# A nanobody on the loops of an esterase

## The surface being covered

The binder covers a patch built mostly from loops, with a little helix. Greasy and aromatic side chains make up its middle, acidic residues line one side, and an arginine sits beside a proline on another. The target is an esterase from Thalassospira, possibly one domain of it. The binder is a nanobody, a single antibody domain that makes its contacts mainly through three loops, CDR1, CDR2 and CDR3. Structures and outcomes alike are computed here; nothing has been measured in a laboratory.

Target sequence: MAVLRDLVFIHSAGPQGGNSGSTGLISRLEEALGDEFHIIAPLMPDPERPDIDGWLAEIAKTVSQARSGAVLMGHSLGGSSILQYLARNPQIWRDNNRFAAVFSIAAPFWGLEDWEVTDFSLTEDELAILEGCRPMHFCHSKDDKIVGFAHCETYLQHFPQADQITLNDAGHALSDGDITALIQKIRIYA

Starting nanobody: QVQLVESGGGLVQTGGSLRLSCAASGRTVSDLNMGWFRQAPGKEREFVSSILRFDGIIFYANSVKGRFTISRDNAKNTVYLQMNSLKAEDTAVYYCAADTKYRLRAESPSEFDYWGQGTQVTVSS

Backbone model:
Amino acid sequence: MAVLRDLVFIHSAGPQGGNSGSTGLISRLEEALGDEFHIIAPLMPDPERPDIDGWLAEIAKTVSQARSGAVLMGHSLGGSSILQYLARNPQIWRDNNRFAAVFSIAAPFWGLEDWEVTDFSLTEDELAILEGCRPMHFCHSKDDKIVGFAHCETYLQHFPQADQITLNDAGHALSDGDITALIQKIRIYA
Amino acid sequence: QVQLVESGGGLVQTGGSLRLSCAASGRTVSDLNMGWFRQAPGKEREFVSSILRFDGIIFYANSVKGRFTISRDNAKNTVYLQMNSLKAEDTAVYYCAADTKYRLRAESPSEFDYWGQGTQVTVSS
Repeated sequence: MAVLRDLVFIHSAGPQGGNSGSTGLISRLEEALGDEFHIIAPLMPDPERPDIDGWLAEIAKTVSQARSGAVLMGHSLGGSSILQYLARNPQIWRDNNRFAAVFSIAAPFWGLEDWEVTDFSLTEDELAILEGCRPMHFCHSKDDKIVGFAHCETYLQHFPQADQITLNDAGHALSDGDITALIQKIRIYA
Repeated sequence: QVQLVESGGGLVQTGGSLRLSCAASGRTVSDLNMGWFRQAPGKEREFVSSILRFDGIIFYANSVKGRFTISRDNAKNTVYLQMNSLKAEDTAVYYCAADTKYRLRAESPSEFDYWGQGTQVTVSS
């Protein structure tokens, strides 16, 4: 049996367990991909009062313990957080293929329309740094009622090199609905 | 154009309970960040509790954790503050507040655009 590629999954804000947050999506990924990827989903610190420094530190710790060539993935705030991590640490990924792929799922573009600017927002310099990040994927369901689909479109305007994975009925949580397109895209990197 | 009306204040003995209500109009309470603040005479308005738009993530001031519970009832378009184990230091005018931005947290008065008139809570020994 070949050694499984690591998949680092960064949770949404809020409770990390039961039927809340990213738990449903993680369960679906384990069911579909658990024989193809070693899925690592660290408990993020203070998930109901997230702090960018604490979240980036946990991402850095988890990445340091994962094997090179990992898939880096984040859902909602986790999707915004992995982009911040990459933008602030270009030395880790730019010249050595540290990550096989990056997946940002249902991620808010902080500062867009009614979304406040926060420490999780990307500056123009950070957006420019991320132009070199490949392969990059943005996954979003058109029926997401929490983070509107325009957020995904805004990311793609900044990153035309990125692949867009459009879902129709998975909502914000991706705990229900058809996520086959996402699963198939992740599987390319197994 | 969001309007908020608090009710349920009054006089209560130490150790007692009260439930405050905040009836909203102009927008659904689940589509608002909703908060409770309080102000005692001569003090600044202080955060009590909040519940975020849609996700319903809840914050409490440390002084009220375990004693107060925020909740919302979409059918009545109302947010509640259940106050148990009341203490003299809980005496204040309680204000309901609302805001429409998507936020990671909403705990500062400056983060809220809409305010109710306030309802007095007095805790006597």

Residues are numbered sequentially along each chain, not by an antibody scheme. In the starting model, CDR3 runs along the target's acidic side. Tyr102 pairs backbone to backbone with the target's Asp114 and Glu116, Arg103 forms a salt bridge with Glu116, and Leu104 sits on the target's Leu77, Trp110 and Phe120. Glu107 forms a salt bridge with the target's Arg49. From CDR2, Phe54 rests on the target's Ile146 and Phe59 on Glu48 and Arg49.

## The acidic side and the CDR2 tip

How is the thermodynamic favourability of binding affected by lysine in place of Thr100 together with valine in place of Tyr102, both in CDR3?

It is predicted to go up, and the pair is carried forward. Thr100 had no steady contact, and Lys100 only grazes the target's Asp114. Val102 keeps the backbone pairing with Asp114 and Glu116 and still packs on Trp115, though no longer on Asp114. Elsewhere, Arg27 gains a salt bridge with Asp114, while Leu104 loses a backbone hydrogen bond to Glu116. Added positive charge plausibly suits this acidic side, but the changes came together, so neither can claim the gain.

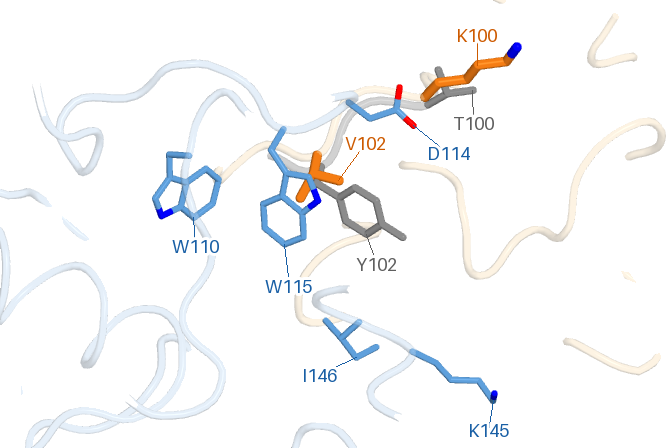
Lysine in place of Thr100 and valine in place of Tyr102, near the target's Asp114, Trp115 and Ile146; old side chains are gray, new ones orange and target residues blue. In every panel, a dashed line is a polar contact in that particular model; a bond that most other predictions lack is treated as absent in the text.

Would glutamate in place of Asp55, in CDR2, strengthen how the binder grips the target?

Yes, the model expects stronger binding, and the change is kept. Asp55 merely grazed the target's Ala13; Glu55 hydrogen-bonds to Ser76 and His172. The charge is the same but the side chain is longer, which probably explains the new reach. Next door, Phe54 moves from the target's Ile146 to Leu77, and Ile57 leaves Gly14.

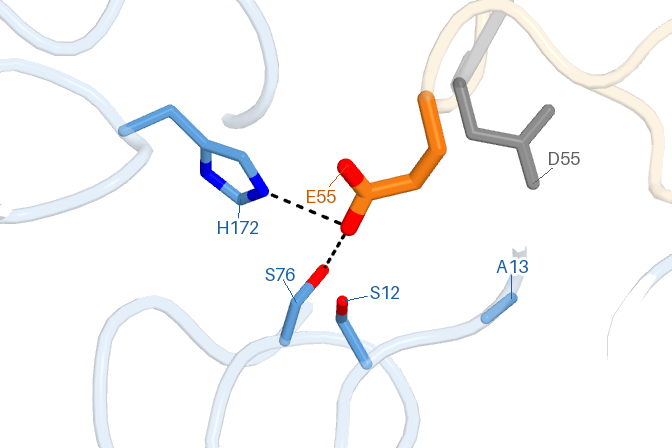
Glutamate in place of Asp55, with the target's Ser12, Ala13, Ser76 and His172.

Will the target be bound less tightly after isoleucine replaces Lys101 in CDR3?

No, more tightly, by prediction, and isoleucine joins the incumbent. Lys101 only skimmed the target's Asp114 and Glu116, whereas Ile101 packs against both. This may seem odd beside two acids, and a salt bridge from Arg53 to Asp114 is lost as well. One inference is that a compact greasy side chain settles here better than a lysine that had formed no salt bridge.

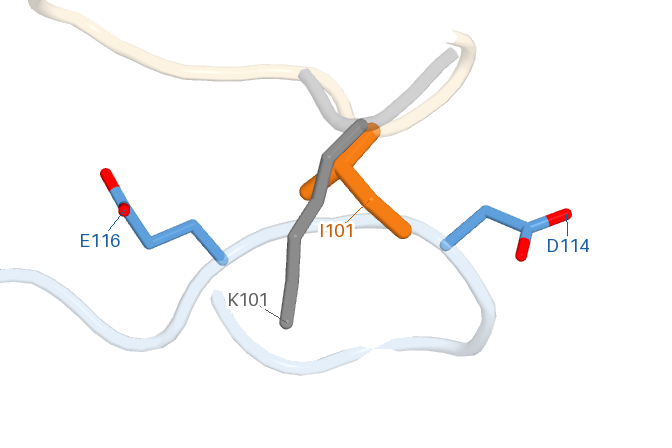
Isoleucine in place of Lys101, beside the target's Asp114 and Glu116.

Can the variant with tyrosine in place of Val102 out-bind the incumbent?

No, it is predicted to fall far short, so Val102 stays. The contacts alone would not suggest this: Tyr102 keeps the backbone pairing with the target's Asp114 and Glu116, stays on Trp115, and adds packing on Ile146 and a hydrogen bond to that residue's backbone. Perhaps the larger ring carries a cost that a contact list does not show. This tests position 102 alone, and favors valine there; what Lys100 contributes remains unknown.

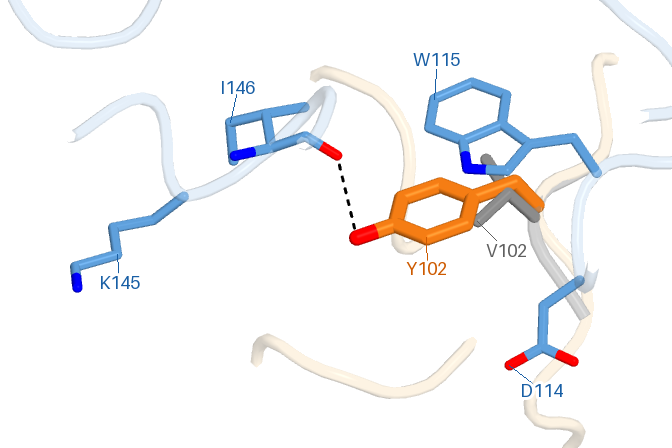
Tyrosine in place of Val102, with the target's Asp114, Trp115, Lys145 and Ile146.

## The CDR2 flank, the greasy middle and CDR1

Which better describes the variant with leucine in place of Ile57, in CDR2: a stronger binder than the incumbent, or a weaker one?

A stronger binder, according to the model, and leucine is carried forward. Ile57 packed on the target's Glu48; Leu57 keeps that contact and adds Ala13. The two side chains are equally greasy and equal in size, so the difference probably lies in their branching.

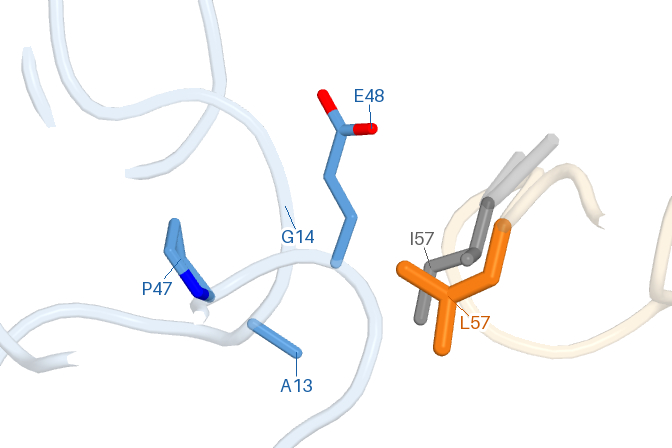
Leucine in place of Ile57, near the target's Ala13, Gly14, Pro47 and Glu48.

Can tryptophan in place of both Phe59, in CDR2, and Leu104, in CDR3, be regarded as beneficial for engagement of the target?

No, the pair is predicted to be highly detrimental, and the incumbent stands. Trp59 still packs on the target's Arg49. Trp104 keeps Leu77, Trp110, Thr118 and Phe120 and even adds Pro50. The losses are among the neighbors: Phe54 leaves Leu77, Ile101 leaves Glu116, and Val102 loses its backbone bond with Asp114. Extra bulk may be pushing them aside, but the candidate cannot say which tryptophan is to blame.

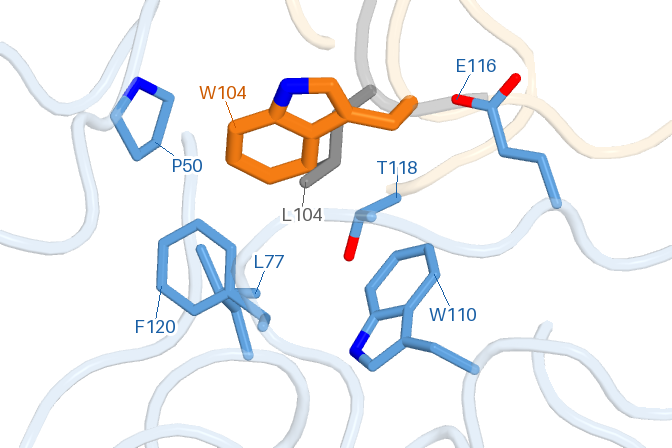
Tryptophan in place of Leu104, among the target's Pro50, Leu77, Trp110, Glu116, Thr118 and Phe120.

How is the thermodynamic favourability of binding affected by aspartate in place of Asn33, in CDR1?

It goes up, the model predicts, and aspartate is adopted. Neither Asn33 nor Asp33 has a steady contact with the target, so any benefit must be indirect. Elsewhere, Phe54 adds the target's Val147, Glu55 packs on Ala13, and Leu104 regains its backbone hydrogen bond to Glu116 while leaving Leu77 and Thr118. Why a new negative charge at position 33 should bring this about is not clear from the contacts.

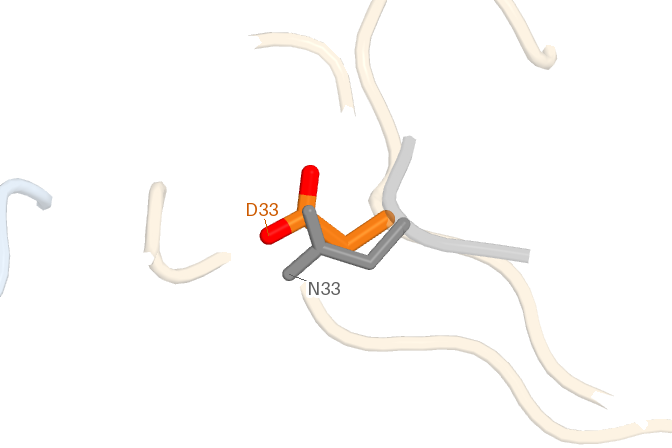
Aspartate in place of Asn33, with no target residue close enough to be drawn.

## CDR3 and CDR2 side by side

Would leucine in place of Ile101 strengthen how the binder grips the target?

No, binding is predicted to stay roughly where it was, and the incumbent keeps Ile101. Leu101 still packs on the target's Asp114 and Glu116 and adds Trp115. Glu111 also moves out of range of Glu116, whose like charge it had been near. Two greasy side chains of equal size appear interchangeable here.

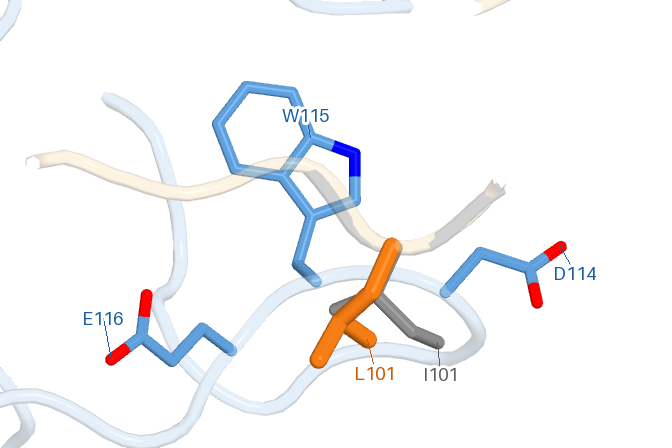
Leucine in place of Ile101, with the target's Asp114, Trp115 and Glu116.

Will the target be bound less tightly after lysine replaces Leu57 and proline replaces Val102?

Yes, far less tightly, by prediction, and neither change is kept. The model gives no trustworthy placement for this candidate, so its new contacts cannot be read. What is at stake is Leu57's packing on the target's Ala13 and Glu48, and Val102's backbone pairing with Asp114 and Glu116. Proline lacks a backbone NH, which may well spoil that pairing, but the two changes are not separated.

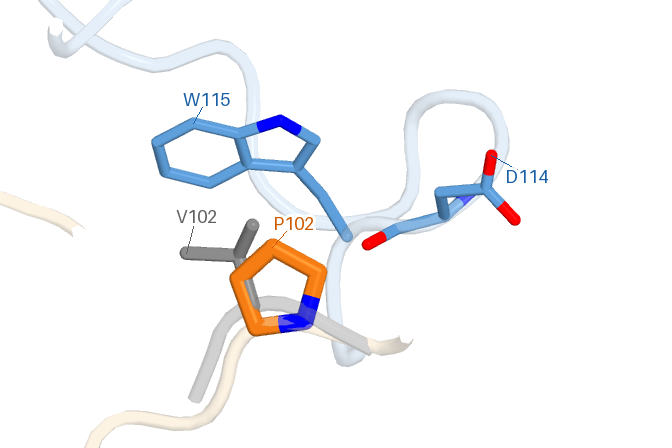
Proline in place of Val102, laid onto the earlier design's pose beside the target's Asp114 and Trp115.

Can the variant with tryptophan in place of Leu57 out-bind the incumbent?

No, it is expected to fall far short, and Leu57 stays. Trp57 touches more of the target than leucine did, packing on Ala13, Gly14, Glu48 and Pro50. Yet Phe54 comes off the target's Leu77, Glu55 off Ala13 and Phe59 off Arg49. The likely reason is size: the large ring system seems to gain its own contacts at its neighbors' expense.

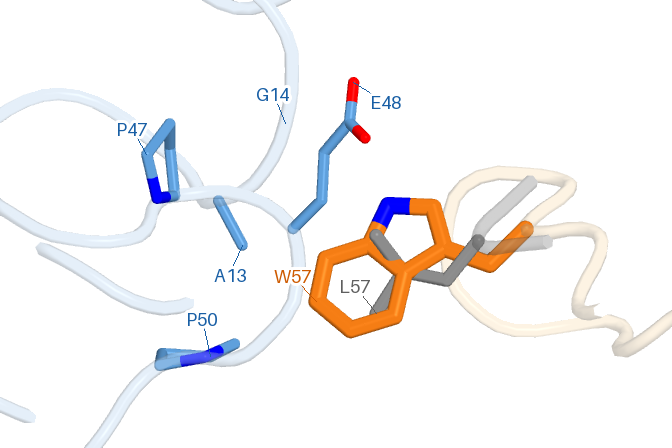
Tryptophan in place of Leu57, near the target's Ala13, Gly14, Pro47, Glu48 and Pro50.

Which better describes the variant with tyrosine in place of Phe54 and glycine in place of Glu107: a stronger binder than the incumbent, or a weaker one?

A weaker one, in the model's estimate, so the incumbent is unchanged. Tyr54 gains hydrogen bonds to the target's Ser76 and to the backbone of Leu77, and keeps all of Phe54's packing except that on Val147. Gly107 has no side chain with which to hold Arg49, so that salt bridge goes. Arg105 turns from Arg49 to a salt bridge with Glu116, and Leu104 loses its backbone bond to Glu116. The missing charge pair is a plausible cost, though the tyrosine's share is unknown.

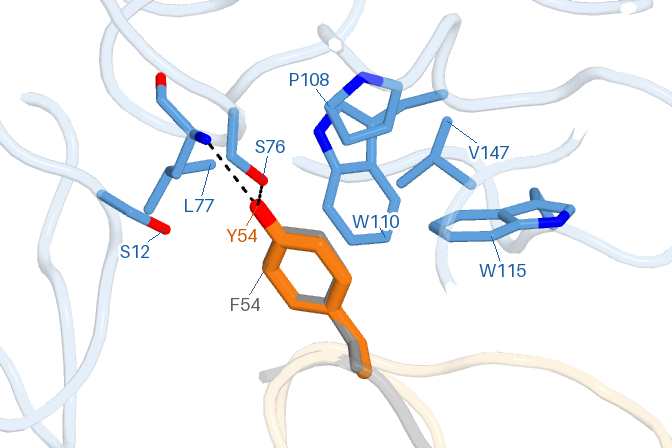
Tyrosine in place of Phe54, with the target's Ser76, Leu77, Pro108, Trp110, Trp115 and Val147.

## Arg49 and the CDR2 tip

Can asparagine in place of Phe59 be regarded as beneficial for engagement of the target?

No, it is predicted to be inconsequential, and Phe59 remains. Phe59 packed on the target's Arg49. Asn59 does too, and adds hydrogen bonds to Arg49 and to the backbone of Glu48. The polar bonds may simply make up for the lost aromatic ring.

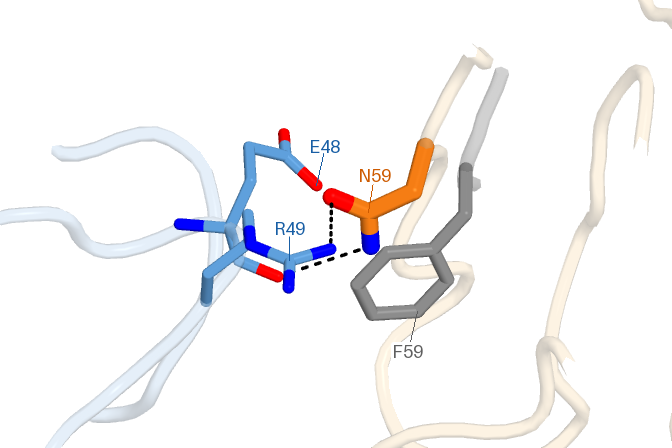
Asparagine in place of Phe59, beside the target's Glu48 and Arg49.

How is the thermodynamic favourability of binding affected by tyrosine in place of Leu57 together with glycine in place of Glu107?

It goes down sharply, the model predicts, and both changes are dropped. Tyr57 packs on the target's Gly14 and Pro50, giving up Leu57's contacts with Ala13 and Glu48. Gly107 again forfeits the salt bridge with Arg49, Glu55 leaves Ala13, and Leu104 loses its backbone bond to Glu116. A bulky ring at 57 and a missing charge at 107 could each do harm; their shares cannot be told apart.

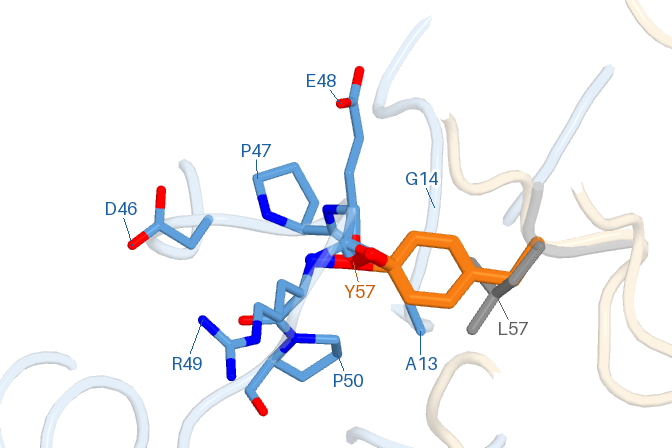
Tyrosine in place of Leu57, near the target's Ala13, Gly14, Glu48, Arg49 and Pro50.

Would threonine in place of Glu55 strengthen how the binder grips the target?

No, it is predicted to weaken the grip greatly, so Glu55 stays. Glu55 hydrogen-bonds to the target's Ser76 and His172 and packs on Ala13; Thr55 only grazes Ala13. Threonine is shorter and uncharged, which probably explains the lost bonds. Nearby, Phe54 shifts from the target's Leu77 to Ile146, and Leu57 from Ala13 to Gly14.

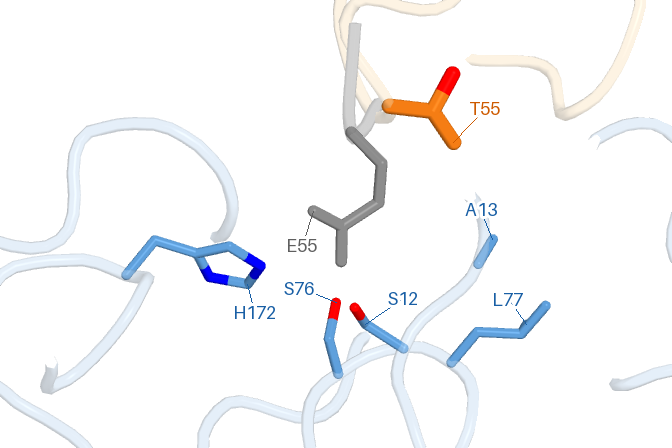
Threonine in place of Glu55, with the target's Ser12, Ala13, Ser76, Leu77 and His172.

Will the target be bound less tightly after isoleucine replaces Phe54?

Yes, less tightly, by prediction, and phenylalanine is retained. Phe54 packs on the target's Leu77, Pro108, Trp110, Trp115 and Val147; Ile54 keeps only Trp115. Arg53 gains a hydrogen bond to the backbone of Ile146, which evidently does not compensate. The smaller, non-aromatic side chain probably covers too little of this greasy surface.

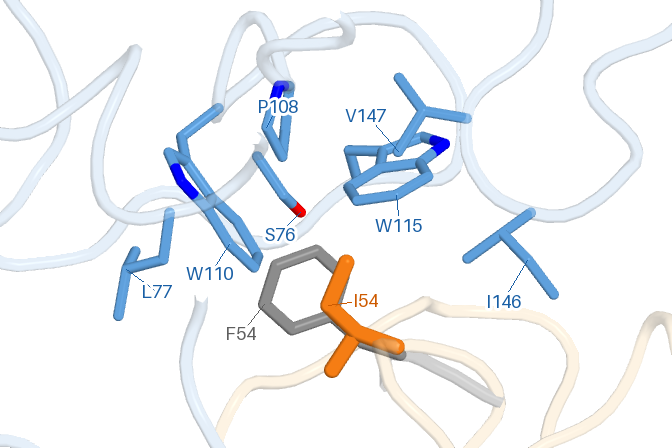
Isoleucine in place of Phe54, among the target's Leu77, Pro108, Trp110, Trp115, Ile146 and Val147.

## What this target wants from a binder

The best design is therefore the incumbent that took up Asp33, which also carries Glu55, Leu57, Lys100, Ile101 and Val102. It is predicted to bind far better than the starting nanobody.

Final nanobody: QVQLVESGGGLVQTGGSLRLSCAASGRTVSDLDMGWFRQAPGKEREFVSSILRFEGLIFYANSVKGRFTISRDNAKNTVYLQMNSLKAEDTAVYYCAADKIVRLRAESPSEFDYWGQGTQVTVSS

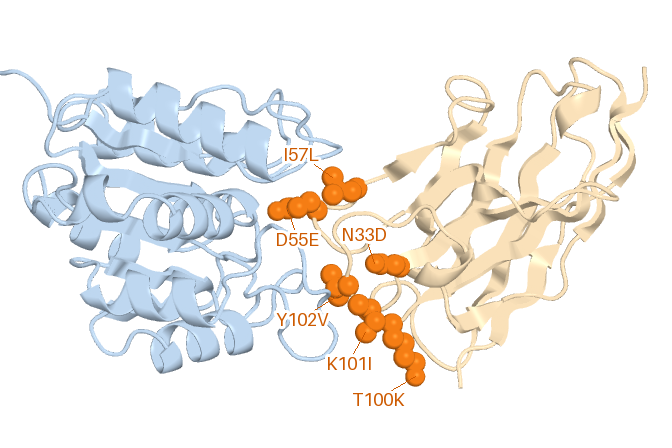
The whole final complex, target pale blue and binder pale orange, with the side chains that differ from the start as orange spheres.

In CDR2, the predictions favor phenylalanine at 54, spread over the target's greasy middle; isoleucine is too small, and tyrosine was tried only alongside another change. Position 55 wants glutamate, long enough and charged to reach Ser76 and His172. Position 57 wants leucine: isoleucine does less well, tryptophan much worse, and lysine and tyrosine failed only in company. Position 59 accepts phenylalanine or asparagine against Arg49, with tryptophan in doubt.

In CDR3, position 101 suits isoleucine or leucine better than the original lysine, despite the acids nearby. Position 102 favors valine over tyrosine, with its backbone paired to Asp114 and Glu116; proline looks risky. Arg103, never varied, offers a fitting charge to Glu116. Keeping Leu104 and Glu107 is prudent, though the evidence for both comes from paired changes. Asp33 is favored for reasons the contacts do not show, and the worth of Lys100 is unsettled.

Above all, the predictions caution against bulk added for its own sake. Tryptophan at 57 and tyrosine at 102 both gain contacts, yet both are predicted to bind far less well.